The binder covers a patch of strands and adjoining loops on a Clostridia protein annotated as containing a putative thiamin/hydroxymethyl pyrimidine-binding YkoF domain. This surface mixes hydrophobic, polar and charged side chains.

The target, possibly one domain of the full protein: MLACEVALYPLGTAHYARIIKEALAAMPAGKVELEVGSRSTVIRGEDDEVWKAVRLLFGVAVKSGDAVMVLKVSNRCGCR

The starting design, a 71-residue minibinder: SPERLSLAERFRRYHRRNMAELRAELREARRRGGSRAGRREAREIVAAMRRRRRDAPVILRFLERIDRARQ

This is the structural model for those sequences.
Amino acid sequence: MLACEVALYPLGTAHYARIIKEALAAMPAGKVELEVGSRSTVIRGEDDEVWKAVRLLFGVAVKSGDAVMVLKVSNRCGCR
Amino acid sequence: SPERLSLAERFRRYHRRNMAELRAELREARRRGGSRAGRREAREIVAAMRRRRRDAPVILRFLERIDRARQ
């Protein structure tokens, strides 16, 4: 079980909220817990599912230009 | 033009714009701040601003290294 905080810095044309919305639409339902904040998103769940979600999010982010992603990851997920 | 800017320069422009947007969002949330939702939103915005200020110099150093490697 992992917890990951993602801070995304999209340098292209898309805004943070649009990237998150598109990534959420592409994610399989029920695989991870998501807490979407103003400029960060916390992802919690099984290890492989968290890494898949992070990879998907970055993939969406770079579709509209260059991006920087900052990750904080812990094996103490804070899950229910 | 923006197309000719280095990654670090593009990030500095993004960061300045993003901080201005967050300040405006914070002012709006505080105008609504008589409610629990408004106060929670304001705290989340302040946290976002703190994270971005803390991370910006680290990100700039990283992007400057990338810019140099591409020369």

All structures and binding outcomes here are computed predictions, and none was measured in an experiment. Substitutions are always in the binder, and each mutant is compared with its parent, the best design so far.

In the starting design, F11 rests on target Y9 and L11, L22 on target R39, and A48 on target S38 and R39. R51 forms a salt bridge with target E5 and a hydrogen bond with target S40. Does F11N+L22F+A48V+R51K at least match this parent?

Result: No, its predicted binding falls far short. The mutant cannot be placed reliably on the target. Replacing an aromatic ring with polar asparagine plausibly costs packing, but any of the four substitutions could contribute.

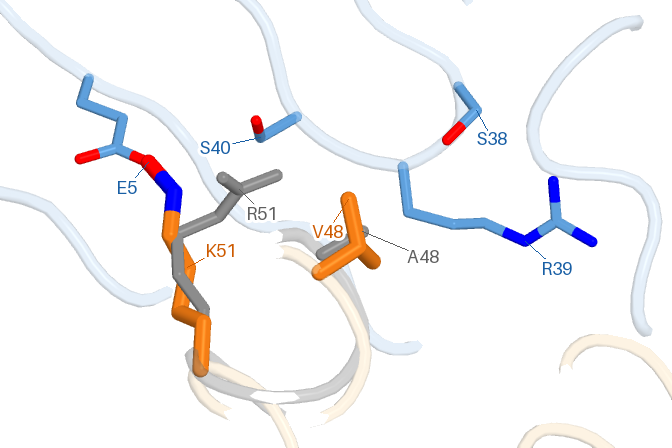
R51K and A48V, with old side chains in gray, new ones in orange, and target E5, S38, R39 and S40 in blue. These views use one predicted model apiece and draw its polar contacts as dashes; some don't hold up in repeat predictions, and the text doesn't count them.

F11 and Y14 both lie against target Y9 and L11, and Y14 also covers target P10. Is F11L+Y14W a weaker or stronger partner?

Result: Weaker, by prediction. No dependable binding mode emerges. Both replacements are hydrophobic, so shape may matter here as well as oiliness.

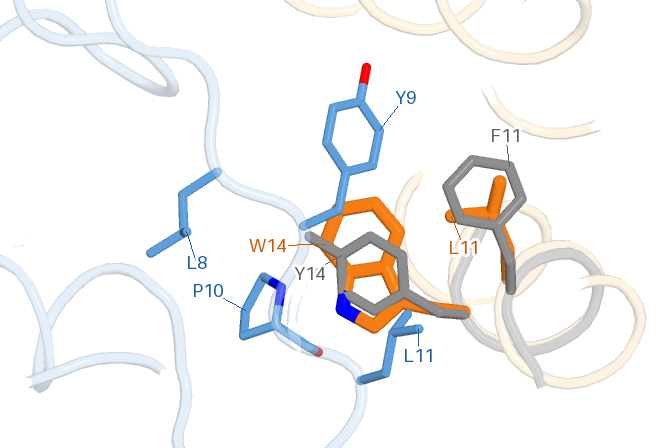
Y14W and F11L beside target L8, Y9, P10 and L11.

R51 bonds with target E5 and S40, R54 sits near the like-charged target K72, and P2 and F62 make no lasting contact. Which way does affinity move with P2R+R51S+R54S+F62M?

Result: Predicted affinity stays about level. S51 hydrogen-bonds to target K72, M62 meets target V68, and the repulsion at position 54 disappears. These gains may offset losing R51's bonds and R52's hydrogen bond to the target L8 backbone. The starting design remains the parent.

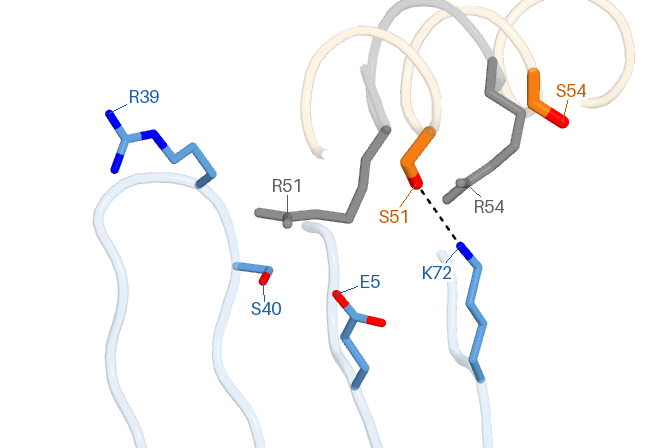
R51S and R54S near target E5, R39, S40 and K72.

R10 lies against target D66 in a salt bridge, I45 grazes target S38, R54 is near target K72, and E64 has no regular partner. Is it true that R10K+I45H+R54Q+E64D outperforms the parent?

Result: True, by a wide predicted margin, and it becomes the parent. K10 keeps the salt bridge and reaches target L11. H45 hydrogen-bonds to target S38, as the unchanged D55 now does to target Y9. Neutral Q54 removes a like-charge pairing. Better polar matching probably helps, though no substitution can take sole credit.

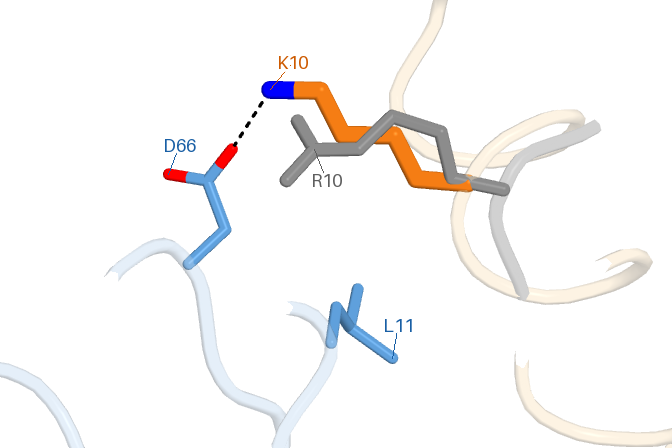
R10K with target L11 and D66.

R17 only brushes target P10, G12 and H15, while V58 makes no consistent contact. Might R17E+V58L bind more poorly?

Result: No, similar binding is expected. Neither new residue engages the target, suggesting that little is at stake in these exchanges. The parent is kept.

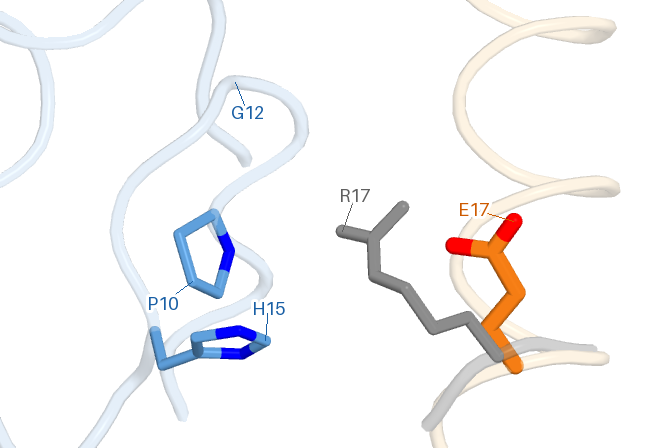
R17E near target P10, G12 and H15.

On the first helix, K10 touches target L11 and pairs with target D66, while E25 pairs with target R39. Good or bad for binding: K10E+E25R?

Result: Bad, with a large predicted loss. E10 now faces acidic target D66, and R25 faces basic target R39. Turning two salt bridges into repulsions is the likely cause.

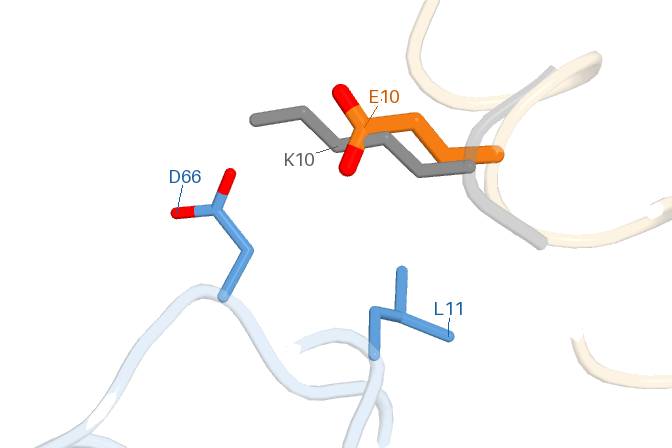
K10E with target L11 and D66.

F11 covers target Y9 and L11. Target R39 is grazed by N18, flanked by L22 and salt-bridged by E25. Does F11K+N18A+L22F+E25L clear the bar set by the parent?

Result: No, modelled binding falls far below it, and the mutant's placement is uncertain. Lysine presumably suits the hydrophobic patch poorly, and leucine cannot supply E25's charge.

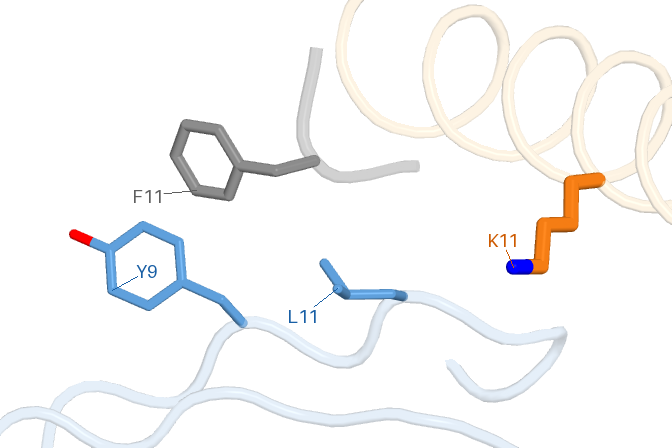
F11K near target Y9 and L11, with the mutant laid onto the parent's pose.

E21 pairs with target R39, which L22 also touches. R51 and D55 hydrogen-bond to target S40 and Y9, respectively. Does E21R+L22V+R51E+D55E make a weaker or stronger partner?

Result: A much weaker one is predicted. E51 and E55 both form salt bridges with target R39, and E55 retains the bond to target Y9. However, positions 21, 22, 25 and 48 all lose their hold on target R39, and H45 loses its bond to target S38. The second helix's acids may draw the arginine away from its former partners.

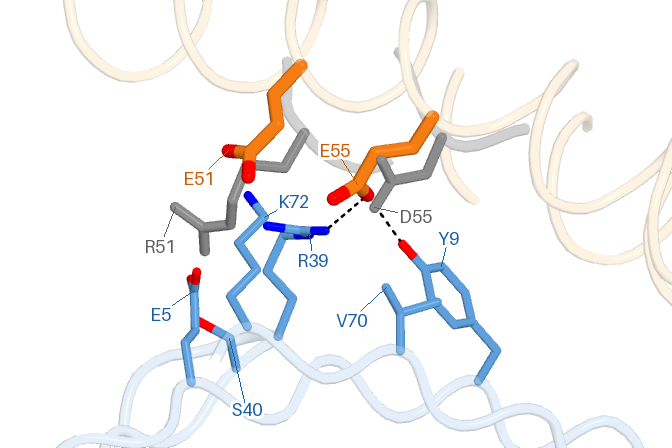
D55E and R51E among target E5, Y9, R39, S40, V70 and K72.

K10 contacts target L11 and D66, and D55 hydrogen-bonds to target Y9. In which direction does K10D+D55S move affinity?

Result: Steeply downward, as computed. D10 puts negative charge beside target D66, and S55 hardly reaches target Y9. Repulsion and a missing hydrogen bond may both count.

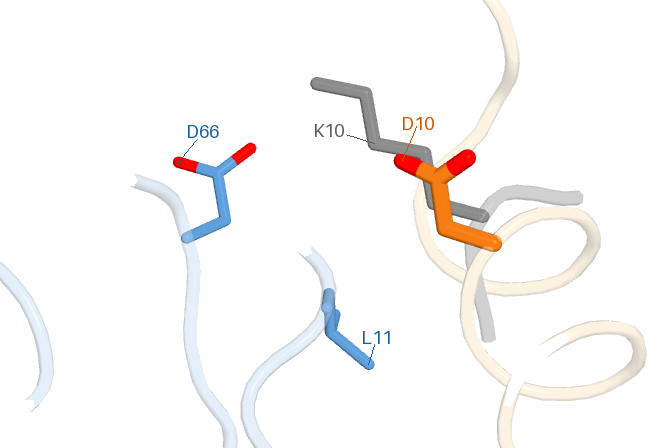
K10D with target L11 and D66.

On the second helix, H45 hydrogen-bonds to target S38, while V46 has no stable contact. Is it fair to say that H45I+V46A binds better than the parent?

Result: No, it is predicted to bind far worse. I45 merely skims target S38, and A46 stays out of contact. The lost hydrogen bond is a plausible explanation, although V46A could also affect the binder's own packing.

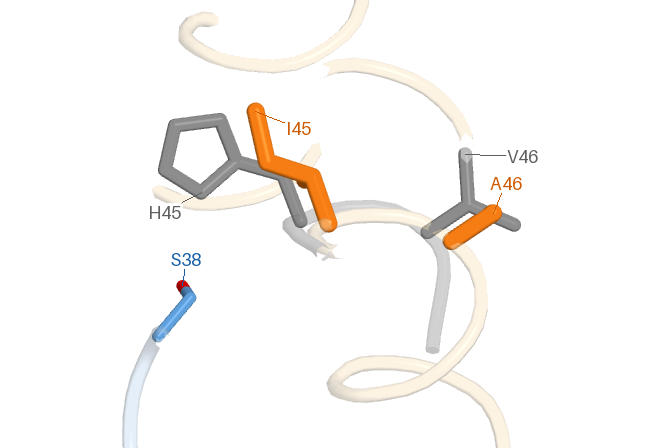
H45I and V46A near target S38.

K10 pairs with target D66, F11 lies on target Y9 and L11, N18 brushes target R39, and E25 forms a salt bridge with it. Might K10R+F11L+N18E+E25Q be a poorer binder?

Result: Yes, poorer binding is expected. R10 keeps the salt bridge, and binder L11 keeps both packing partners. Target R39 gains a salt bridge from E18 and hydrogen-bonds to Q25, but its backbone loses a bond from R52. These mixed changes do not clearly explain the decline.

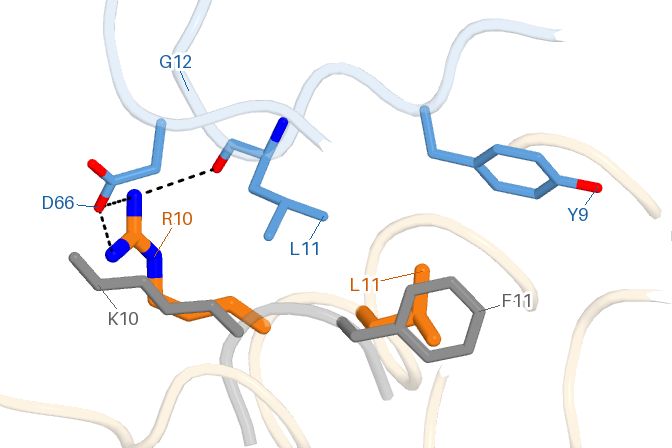
K10R and F11L beside target Y9, L11, G12 and D66.

Y14 spans target Y9, P10 and L11, while I59 nestles against target Y9, V68 and V70. Is Y14E+I59R good or bad for binding?

Result: Very bad, according to the prediction. No trustworthy arrangement of the complex appears. Both substitutions introduce charge at largely nonpolar contacts, where shedding water would probably be costly.

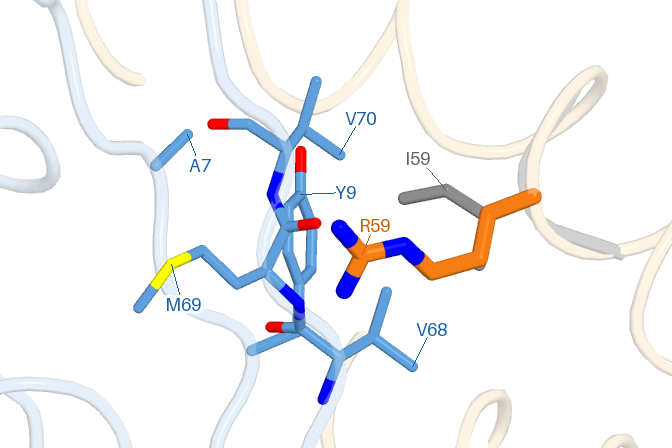
I59R near target A7, Y9, V68, M69 and V70, with the mutant superimposed on the parent's pose.

L7 leans on target D66, L22 on target R39, and I59 on target Y9, V68 and V70. R52 lies along target Y9 and R39 and hydrogen-bonds to the target backbone at L8 and R39. Is L7W+L22E+R52Y+I59W at least as good as the parent?

Result: No, predicted binding is far poorer. The mutant has no reliable position from which to read contacts. Three bulky aromatic rings may crowd the interface.

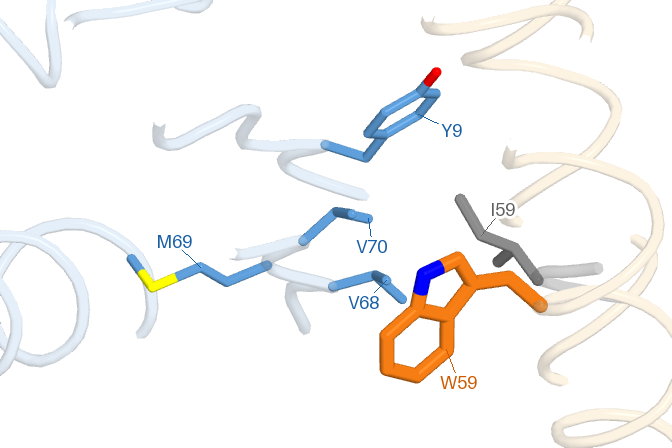
I59W beside target Y9, V68, M69 and V70.

Y14 covers target Y9, P10 and L11, and R17 lightly touches target P10, G12 and H15. H45 and R51 hydrogen-bond to target S38 and S40, respectively. Is Y14I+R17M+H45N+R51K weaker or stronger?

Result: Far weaker in the prediction. I14 retains only target L11, M17 and N45 disengage, and R52 loses its bond to the target L8 backbone. K51 bonds with target E5 and S40, apparently too little to make up for these losses.

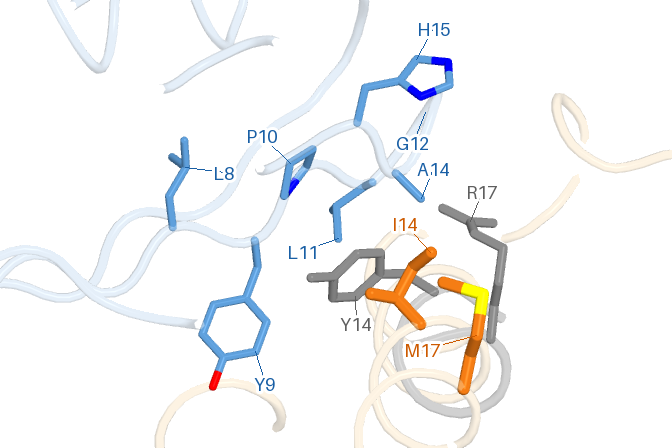
Y14I and R17M near target Y9, P10, L11, G12 and H15.

L7 sits against target D66, and F11 against target Y9 and L11. Where does affinity go with L7Q+F11N?

Result: Predicted affinity drops sharply, and the complex has no well-defined geometry. Like the earlier mutants carrying N11 or K11, this one suggests that position 11 needs a hydrophobic side chain, though it is never changed alone.

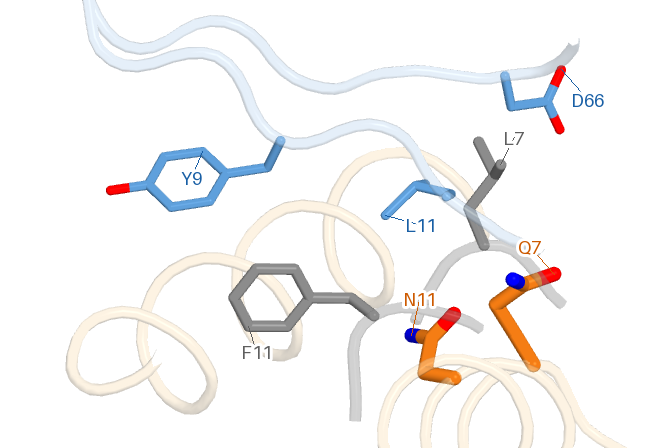
F11N and L7Q near target Y9, L11 and D66.

R52 contacts target Y9 and R39 and bonds to the target backbone at L8 and R39. D55 hydrogen-bonds to target Y9. Is it accurate to say that R52M+D55H outperforms the parent?

Result: Yes, the predicted gain is large, and both substitutions are kept. M52 gives up the backbone bonds but stays against target Y9. H55 preserves its hydrogen bond while pressing on target Y9 and V70. Elsewhere, A48 gains contact with target S38, R51 bonds to that residue's backbone, and F11 leaves target Y9. Covering the tyrosine with less charged side chains may outweigh the lost bonds, though the two contributions cannot be separated.

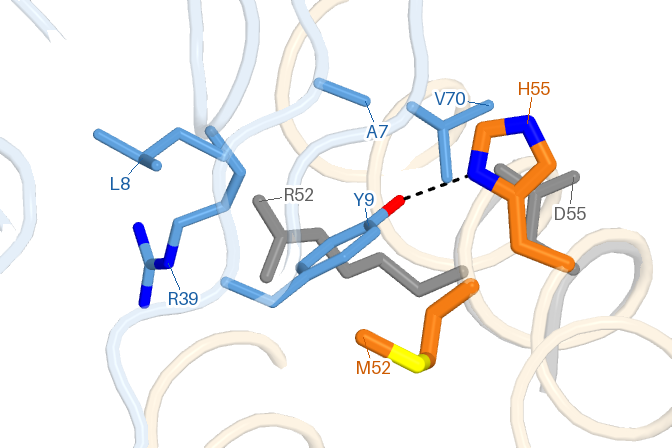
R52M and D55H among target A7, L8, Y9, R39 and V70.

The best design overall carries R10K+I45H+R52M+R54Q+D55H+E64D and is predicted to bind far better than the start.

Its sequence: SPERLSLAEKFRRYHRRNMAELRAELREARRRGGSRAGRREAREHVAAMRRMRQHAPVILRFLDRIDRARQ

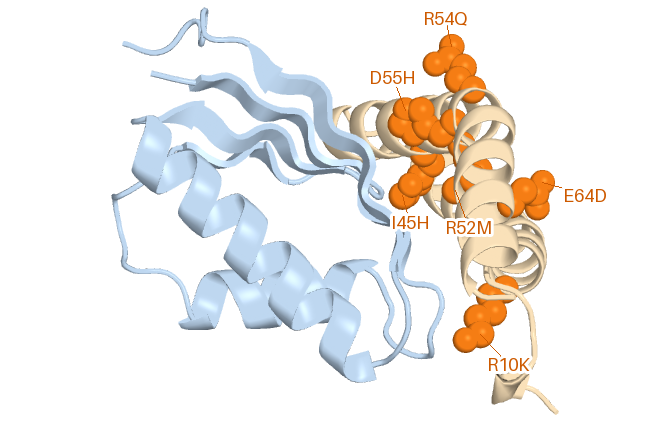
The final complex, with the target in pale blue, the binder in pale orange, and side chains that differ from the start as orange spheres.

The predictions favor a binder that lays well-fitting hydrophobic side chains over target Y9, P10, L11, V68 and V70. Aromatic F11 and Y14 do this from the first helix, and M52, I59 and L63 from the second, with H55 supplying both a ring and a hydrogen bond.

Around that patch, they favor a positive residue at position 10 for target D66, and acidic E21 and E25 for target R39, which L22 and small A48 also flank. Histidine at 45 offers a hydrogen bond to target S38, and a neutral residue at 54 avoids repelling target K72. Because substitutions come in groups, each preference is an inference.

The predictions argue against like charges facing target D66 or R39, and against charged or small polar residues at 11, 14 or 59. They also disfavor oversized rings in the packed region and extra second-helix acids that compete for target R39.